Scientist: The starting design is a nanobody, numbered sequentially along its chain rather than by an antibody scheme: QVQLQESGGGLVQAGGSLRLSCAASGRSVSSYTVGWFRQAPGKEREFVATVYRSDGDTVYADFVKGRFTLSRDNAKNMVYLQMNSLKPEDTAVYYCGATELFSYIMFPEDILYWGQGTQVTVSS

Its target is a transferase-family protein, or perhaps one domain of it, from the Fusarium fujikuroi species complex: MNEFNFKDLFIKHPEKPNLWLYMGRSNDIICLEDAQKLSPIETENMICAHPSVKGCVMIGNGQKFACLMVELKDDVPRDLGTIEGLRKGLGDIIDQADQNQLRRGYLRRDYIIIADPKRPLPRTEKGTISRRAALKRCEEEFVAFYRLKGEATVGVGQRTAERA

Co-folded model of the target and the binder:
Amino acid sequence: MNEFNFKDLFIKHPEKPNLWLYMGRSNDIICLEDAQKLSPIETENMICAHPSVKGCVMIGNGQKFACLMVELKDDVPRDLGTIEGLRKGLGDIIDQADQNQLRRGYLRRDYIIIADPKRPLPRTEKGTISRRAALKRCEEEFVAFYRLKGEATVGVGQRTAERA
Amino acid sequence: QVQLQESGGGLVQAGGSLRLSCAASGRSVSSYTVGWFRQAPGKEREFVATVYRSDGDTVYADFVKGRFTLSRDNAKNMVYLQMNSLKPEDTAVYYCGATELFSYIMFPEDILYWGQGTQVTVSS
Repeated sequence: MNEFNFKDLFIKHPEKPNLWLYMGRSNDIICLEDAQKLSPIETENMICAHPSVKGCVMIGNGQKFACLMVELKDDVPRDLGTIEGLRKGLGDIIDQADQNQLRRGYLRRDYIIIADPKRPLPRTEKGTISRRAALKRCEEEFVAFYRLKGEATVGVGQRTAERA
Repeated sequence: QVQLQESGGGLVQAGGSLRLSCAASGRSVSSYTVGWFRQAPGKEREFVATVYRSDGDTVYADFVKGRFTLSRDNAKNMVYLQMNSLKPEDTAVYYCGATELFSYIMFPEDILYWGQGTQVTVSS
């Protein structure tokens, strides 16, 4: 690997000594509360391959588990039966993505937020979703989600939501 | 945090109407997505209707469409469920629930704050 790019992150393979795995660029890596590092790219690609999905973003810095916010295509019906089926199907994809991880158990099938169609995830000029911009715009939703799961939140949004 | 108090339940004959109220305290209801759920004996709590925080849009379960109307009164800090054409199958404890999440709140596991419930009984 070219070492001029100090932002590239590698880890030792947990089962095969002398093997190093490319985790991606450091500013794309999610660092969980136990210092476990996740690369979101493969999981996001697997979710975005779903025919009803037009975008997604994984977050979870400082949390026990990662969370996926998923944008549905405009033509997806928003009724209870449809959304229930989508949650199950996306959960199956998340379970498969977890099996692909070096350390399993950090991608939970019920850690999904379906994005509000009136609050679209921010995109770059190339049409890809910006993780940094999504974190800023959707901070309130992420804080609320982790509170719902009974997990500590990192931040200021929890005080605003709970004590204001 | 918000506290929720339901009222307006009772006994009613089939075909009748009831208006359920959910009073919020401490915080504006406009800061939450607020939903009504119901639970019949021996069954799981199920979605009835939700008014979304972001735009005030409402979504209804298929089994109640056309019969129930959800509304929000921000000035009184209230959410109402107007229930018309009631059927014996509508007999249940009705719960008001609230969450800070903006989207697709149709499942009990999405709700962070619950009221205590109010009994609706529809006789034939």

How does the nanobody sit?

Colleague: Mostly on its CDR3. Binder F107 lies against the target helix carrying L80, I83, E84 and R87, while binder L101 and L112 meet another, running from E140 to L148. Binder E100 and D110 form salt bridges with target R147 and R87. In CDR2, D55 and D57 pair with target K118, and R53 with target E140. All structures and binding effects here are model predictions, with no assay behind them.

Scientist: What does F102Y do in CDR3?

Colleague: It is predicted to be harmless, with no real gain. Tyrosine keeps phenylalanine's contacts with target R119 and E141 and also reaches D116. However, the backbone hydrogen bond to E141 goes, as does the one from binder S103 to target I114. These changes may cancel, and the starting design remains the reference.

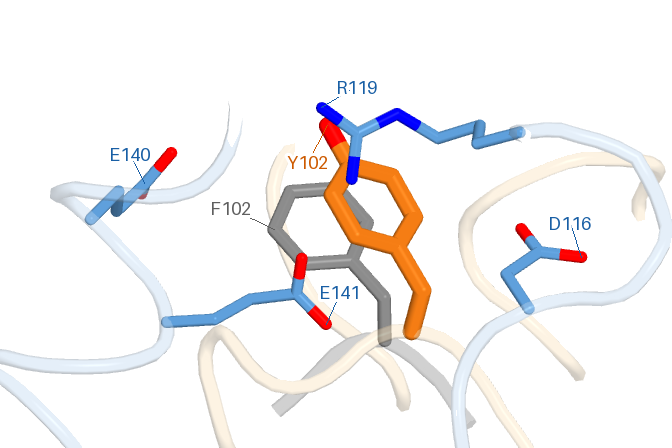
F102Y beside target D116, R119, E140 and E141, with the old side chain gray, the new one orange and target residues blue. Throughout, dashed lines are the polar contacts of just the one model drawn; some don't hold up in repeat predictions, and the text doesn't count them.

Scientist: And removing a hydroxyl nearby, with Y104F?

Colleague: That is computed to be neutral, so it is not kept. The hydrogen bond to target R78 disappears, but the ring still rests against R78, I83, I114 and P117, and a backbone hydrogen bond to R87 appears. The hydroxyl seems dispensable in this pose.

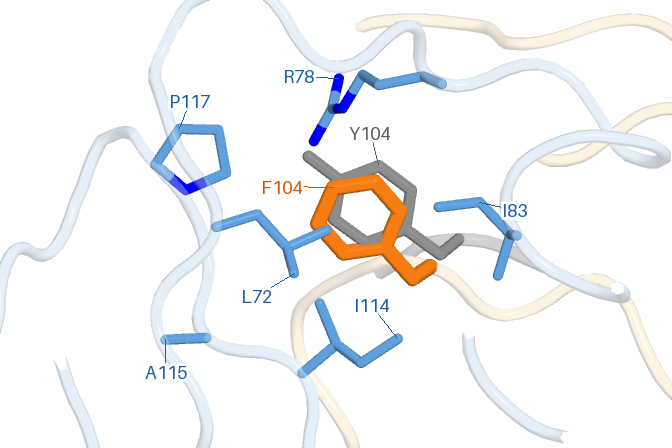
Y104F among target L72, R78, I83, I114, A115 and P117.

Scientist: What about R27I, in CDR1?

Colleague: This variant is expected to be a stronger binder and becomes the reference. Neither residue touches the target steadily, but the pose shifts. Binder Y52 replaces S54 in hydrogen bonding to target D116, and binder E100 settles against R147. Binder L101 trades target E141 for the more hydrophobic L148, while F102 leaves target R119. The effect looks indirect, and the contacts don't show why the substitution moves the nanobody.

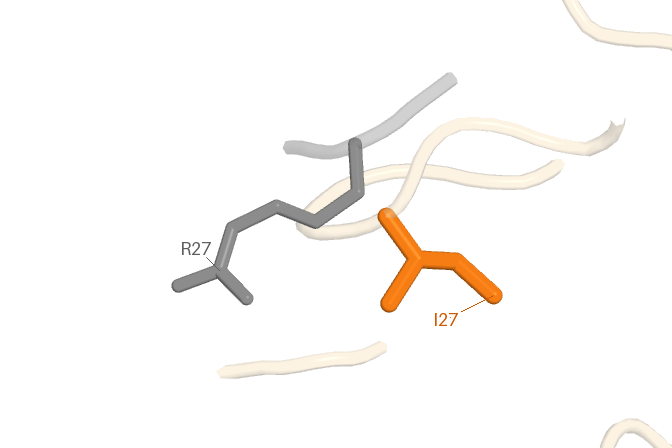
R27I, with the old binder laid onto the new pose and no target residue close enough to draw.

Scientist: How does F107L fare in CDR3?

Colleague: It is predicted to be very harmful. Phenylalanine spans target L80, I83, E84 and R87, whereas leucine reaches only R87, and the pose shifts. A new contact between binder Y104 and target P117 doesn't compensate. Leucine is hydrophobic too, but probably too small to cover this helical surface.

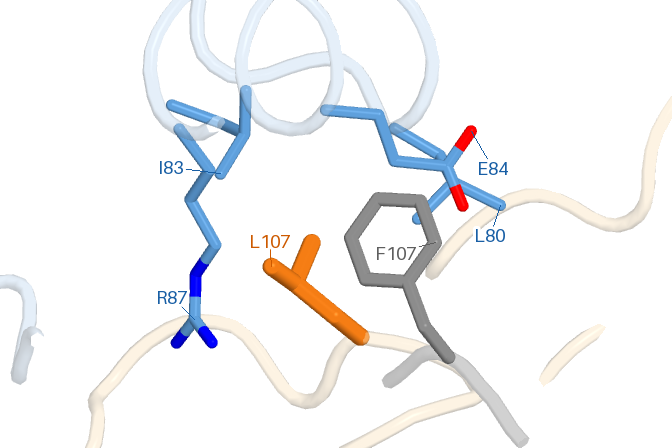
F107L against target L80, I83, E84 and R87.

Scientist: And its neighbor, with M106I?

Colleague: That substitution is computed to be favorable and joins R27I in the reference. Methionine only grazes target L80, and isoleucine has no steady target contact. Elsewhere, binder F102 regains target R119, and binder I105 comes against R78. A less flexible, beta-branched side chain may help shape the loop for those contacts.

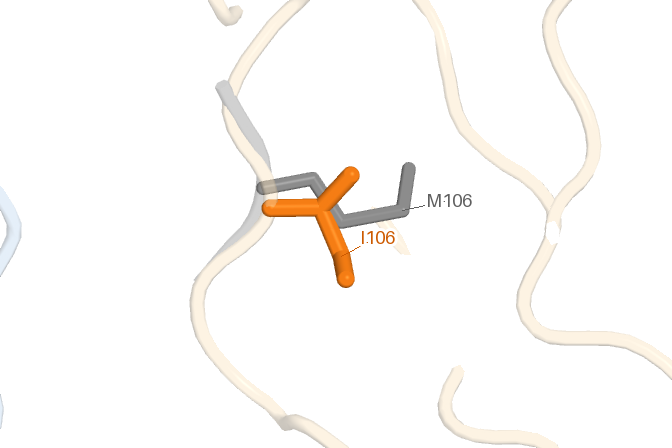
M106I, with no target residue near enough to be drawn.

Scientist: What happens with L112Q, toward the end of CDR3?

Colleague: A weaker binder is expected. Glutamine touches target L148 just as leucine does, while binder F102 swaps target R119 for A144. A polar amide is probably a poorer partner for L148 than another hydrocarbon side chain, so the reference keeps leucine.

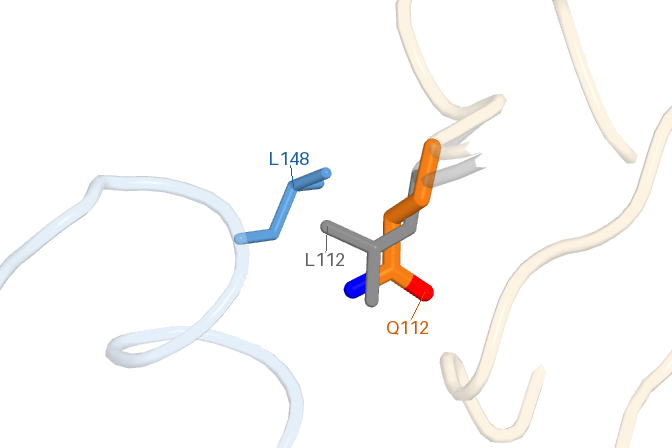
L112Q next to target L148.

Scientist: What about E100N, near the start of that loop?

Colleague: It is computed to be strongly unfavorable. Glutamate lies along target A144 and R147 and forms a salt bridge with the arginine. Asparagine, shorter and uncharged, keeps only A144, and a new contact between binder Y104 and target K118 doesn't make up for it. Losing R147 is the likely cost, though charge and reach change together here.

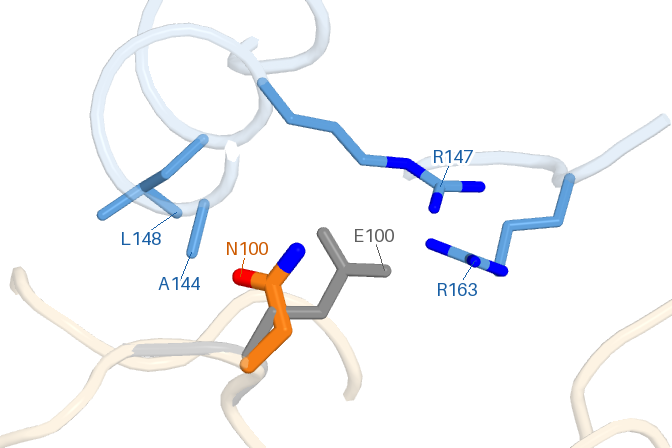
E100N near target A144, R147, L148 and R163, with the old binder laid onto the new pose.

Scientist: In CDR2, what does D55E do?

Colleague: The prediction is that it is harmless but no help, so aspartate stays. Its salt bridge to target K118 is lost, and glutamate finds no steady partner. Binder Y52 also loses its packing against target D116, F102 its contact with R119, and Y104 its hydrogen bond to K118. The contacts don't explain why this costs so little, although binder D57 may be enough to satisfy the lysine.

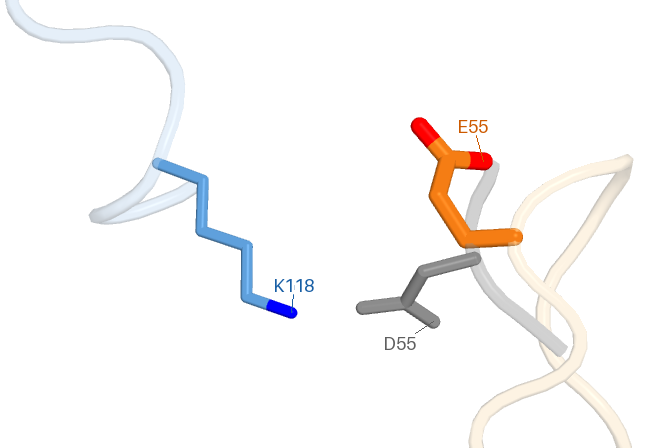
D55E near target K118.

Scientist: Back in CDR3, how about D110L?

Colleague: That is predicted to be severely harmful. Aspartate forms a salt bridge with target R87, which leucine cannot do. The variant has no reliable placement on the target, so its contacts can't be interpreted, but the missing negative charge is a plausible cause.

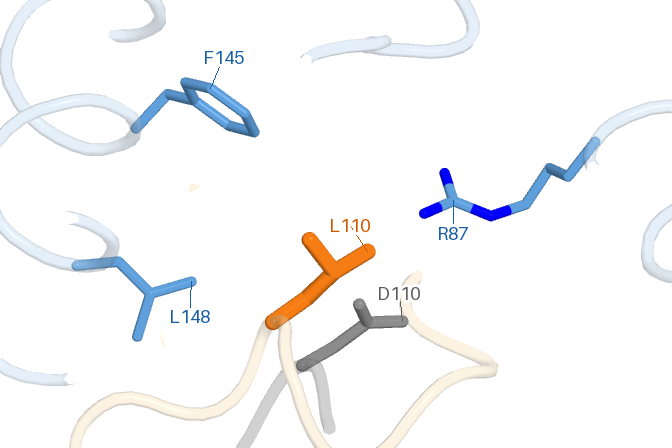
D110L with target R87, F145 and L148.

Scientist: And I105Y, in the middle of the loop?

Colleague: This variant is expected to be a much weaker binder. In the reference, isoleucine nestles among target R78, L80 and I83. With tyrosine, the predicted binding arrangement becomes uncertain. The long, flat ring may not suit a space that fits a compact, branched side chain.

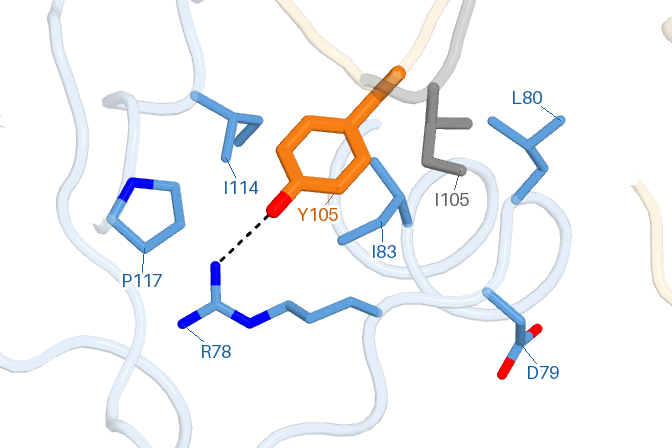
I105Y among target R78, D79, L80, I83, I114 and P117.

Scientist: What comes of D57E in CDR2?

Colleague: It is predicted to be helpful, and the reference now carries it alongside R27I and M106I. Both acids form a salt bridge with target K118, so the contacts alone don't explain the gain. Glutamate's extra methylene might let it reach the lysine more comfortably from this position.

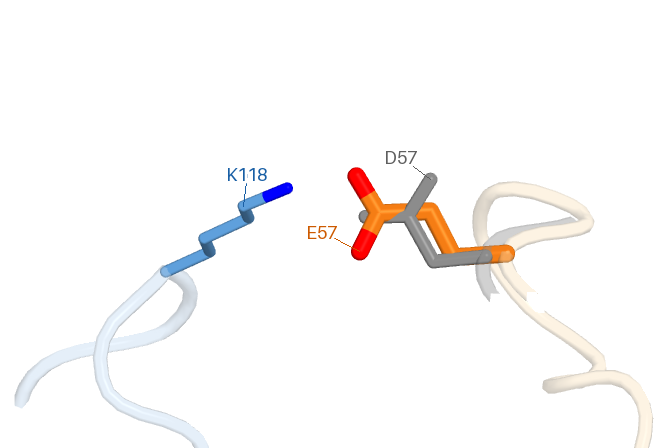
D57E beside target K118.

Scientist: How does I105L compare with the reference?

Colleague: It is computed to be highly unfavorable. Leucine keeps isoleucine's contacts with target R78, L80 and I83 and even adds D79, so lost contacts are not the explanation. The two residues are the same size but branch at different carbons. Together with the tyrosine result, this suggests that isoleucine's particular shape matters, either for the fit or for the loop's conformation.

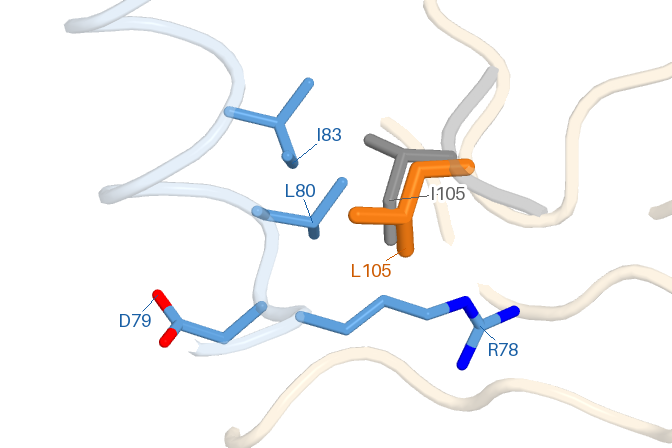
I105L against target R78, D79, L80 and I83, with the old binder laid onto the new pose.

Scientist: And the same exchange elsewhere in CDR3, I111L?

Colleague: The variant is expected to be a weaker binder, so isoleucine stays. Either residue only brushes target L148, which leaves the result unexplained by contacts. Isoleucine may support the loop from within.

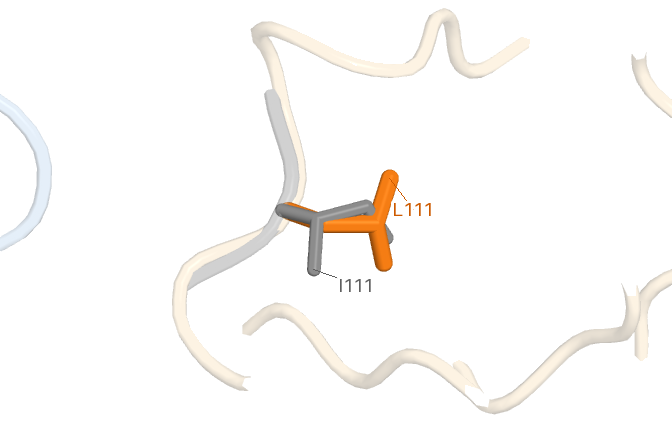
I111L, with no target residue close enough to appear.

Scientist: What does F102Y do in the current reference?

Colleague: Here it is predicted to be harmful. Both rings lie against target R119, E140 and E141, and tyrosine adds a hydrogen bond to E140. That bond may not repay the cost of taking a hydroxyl out of water. The same substitution is neutral in the starting design, so its effect seems to depend on the surrounding pose, and it helps in neither setting.

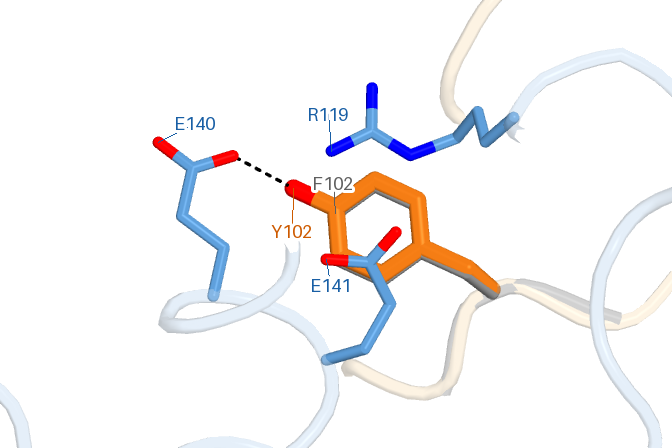
F102Y beside target R119, E140 and E141.

Scientist: And D110Y in CDR3?

Colleague: It is computed to be very unfavorable. Aspartate's salt bridge to target R87 is no longer possible, and no dependable pose emerges. Tyrosine can form hydrogen bonds, but like leucine it is uncharged and bulkier than aspartate. Both results suggest that this position needs a small acid.

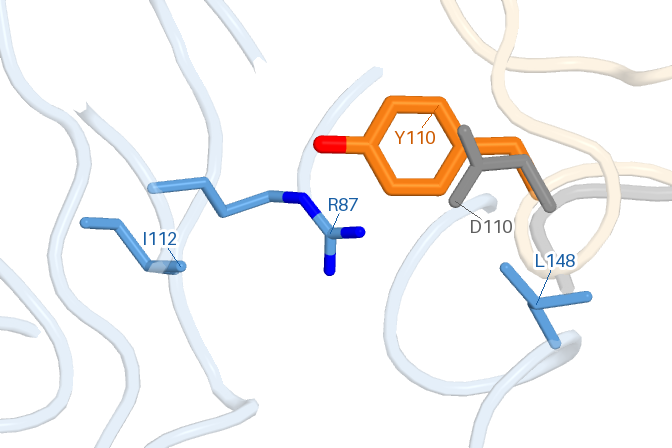
D110Y with target R87, I112 and L148.

Scientist: Which design is best overall?

Colleague: The one carrying R27I, M106I and D57E. It is expected to be a much stronger binder than the starting design, and its interface is predicted with confidence. Its sequence is: QVQLQESGGGLVQAGGSLRLSCAASGISVSSYTVGWFRQAPGKEREFVATVYRSDGETVYADFVKGRFTLSRDNAKNMVYLQMNSLKPEDTAVYYCGATELFSYIIFPEDILYWGQGTQVTVSS

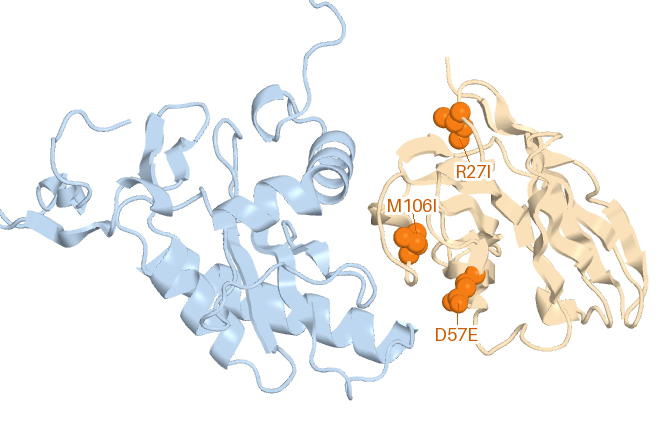
The whole final complex, with the target pale blue, the binder pale orange and the side chains that differ from the start as orange spheres.

Scientist: So what does this target want from a binder?

Colleague: The predictions favor a hydrophobic CDR3 flanked by acids. Binder I105 and F107 cover the target surface around L80 and I83, with framework F47 also touching L80. Position 105 favors isoleucine specifically, and 107 a broad aromatic ring. On the other helix, binder L101 and L112 meet target L148, with leucine preferred to glutamine at 112, and phenylalanine suits 102 beside target E140 and E141.

The target's positive residues call for acidic partners: binder E100 for R147, D110 along with E109 for R87, and E57 along with D55 for K118. Isoleucine is favored at binder 27, 106 and 111, apparently through indirect effects.

The predictions argue against removing the acids at 100 or 110, shrinking F107, reshaping I105 or making L112 polar. An added contact or hydrogen bond is not enough to make a substitution favorable, and even exchanging isoleucine for leucine can greatly weaken predicted binding.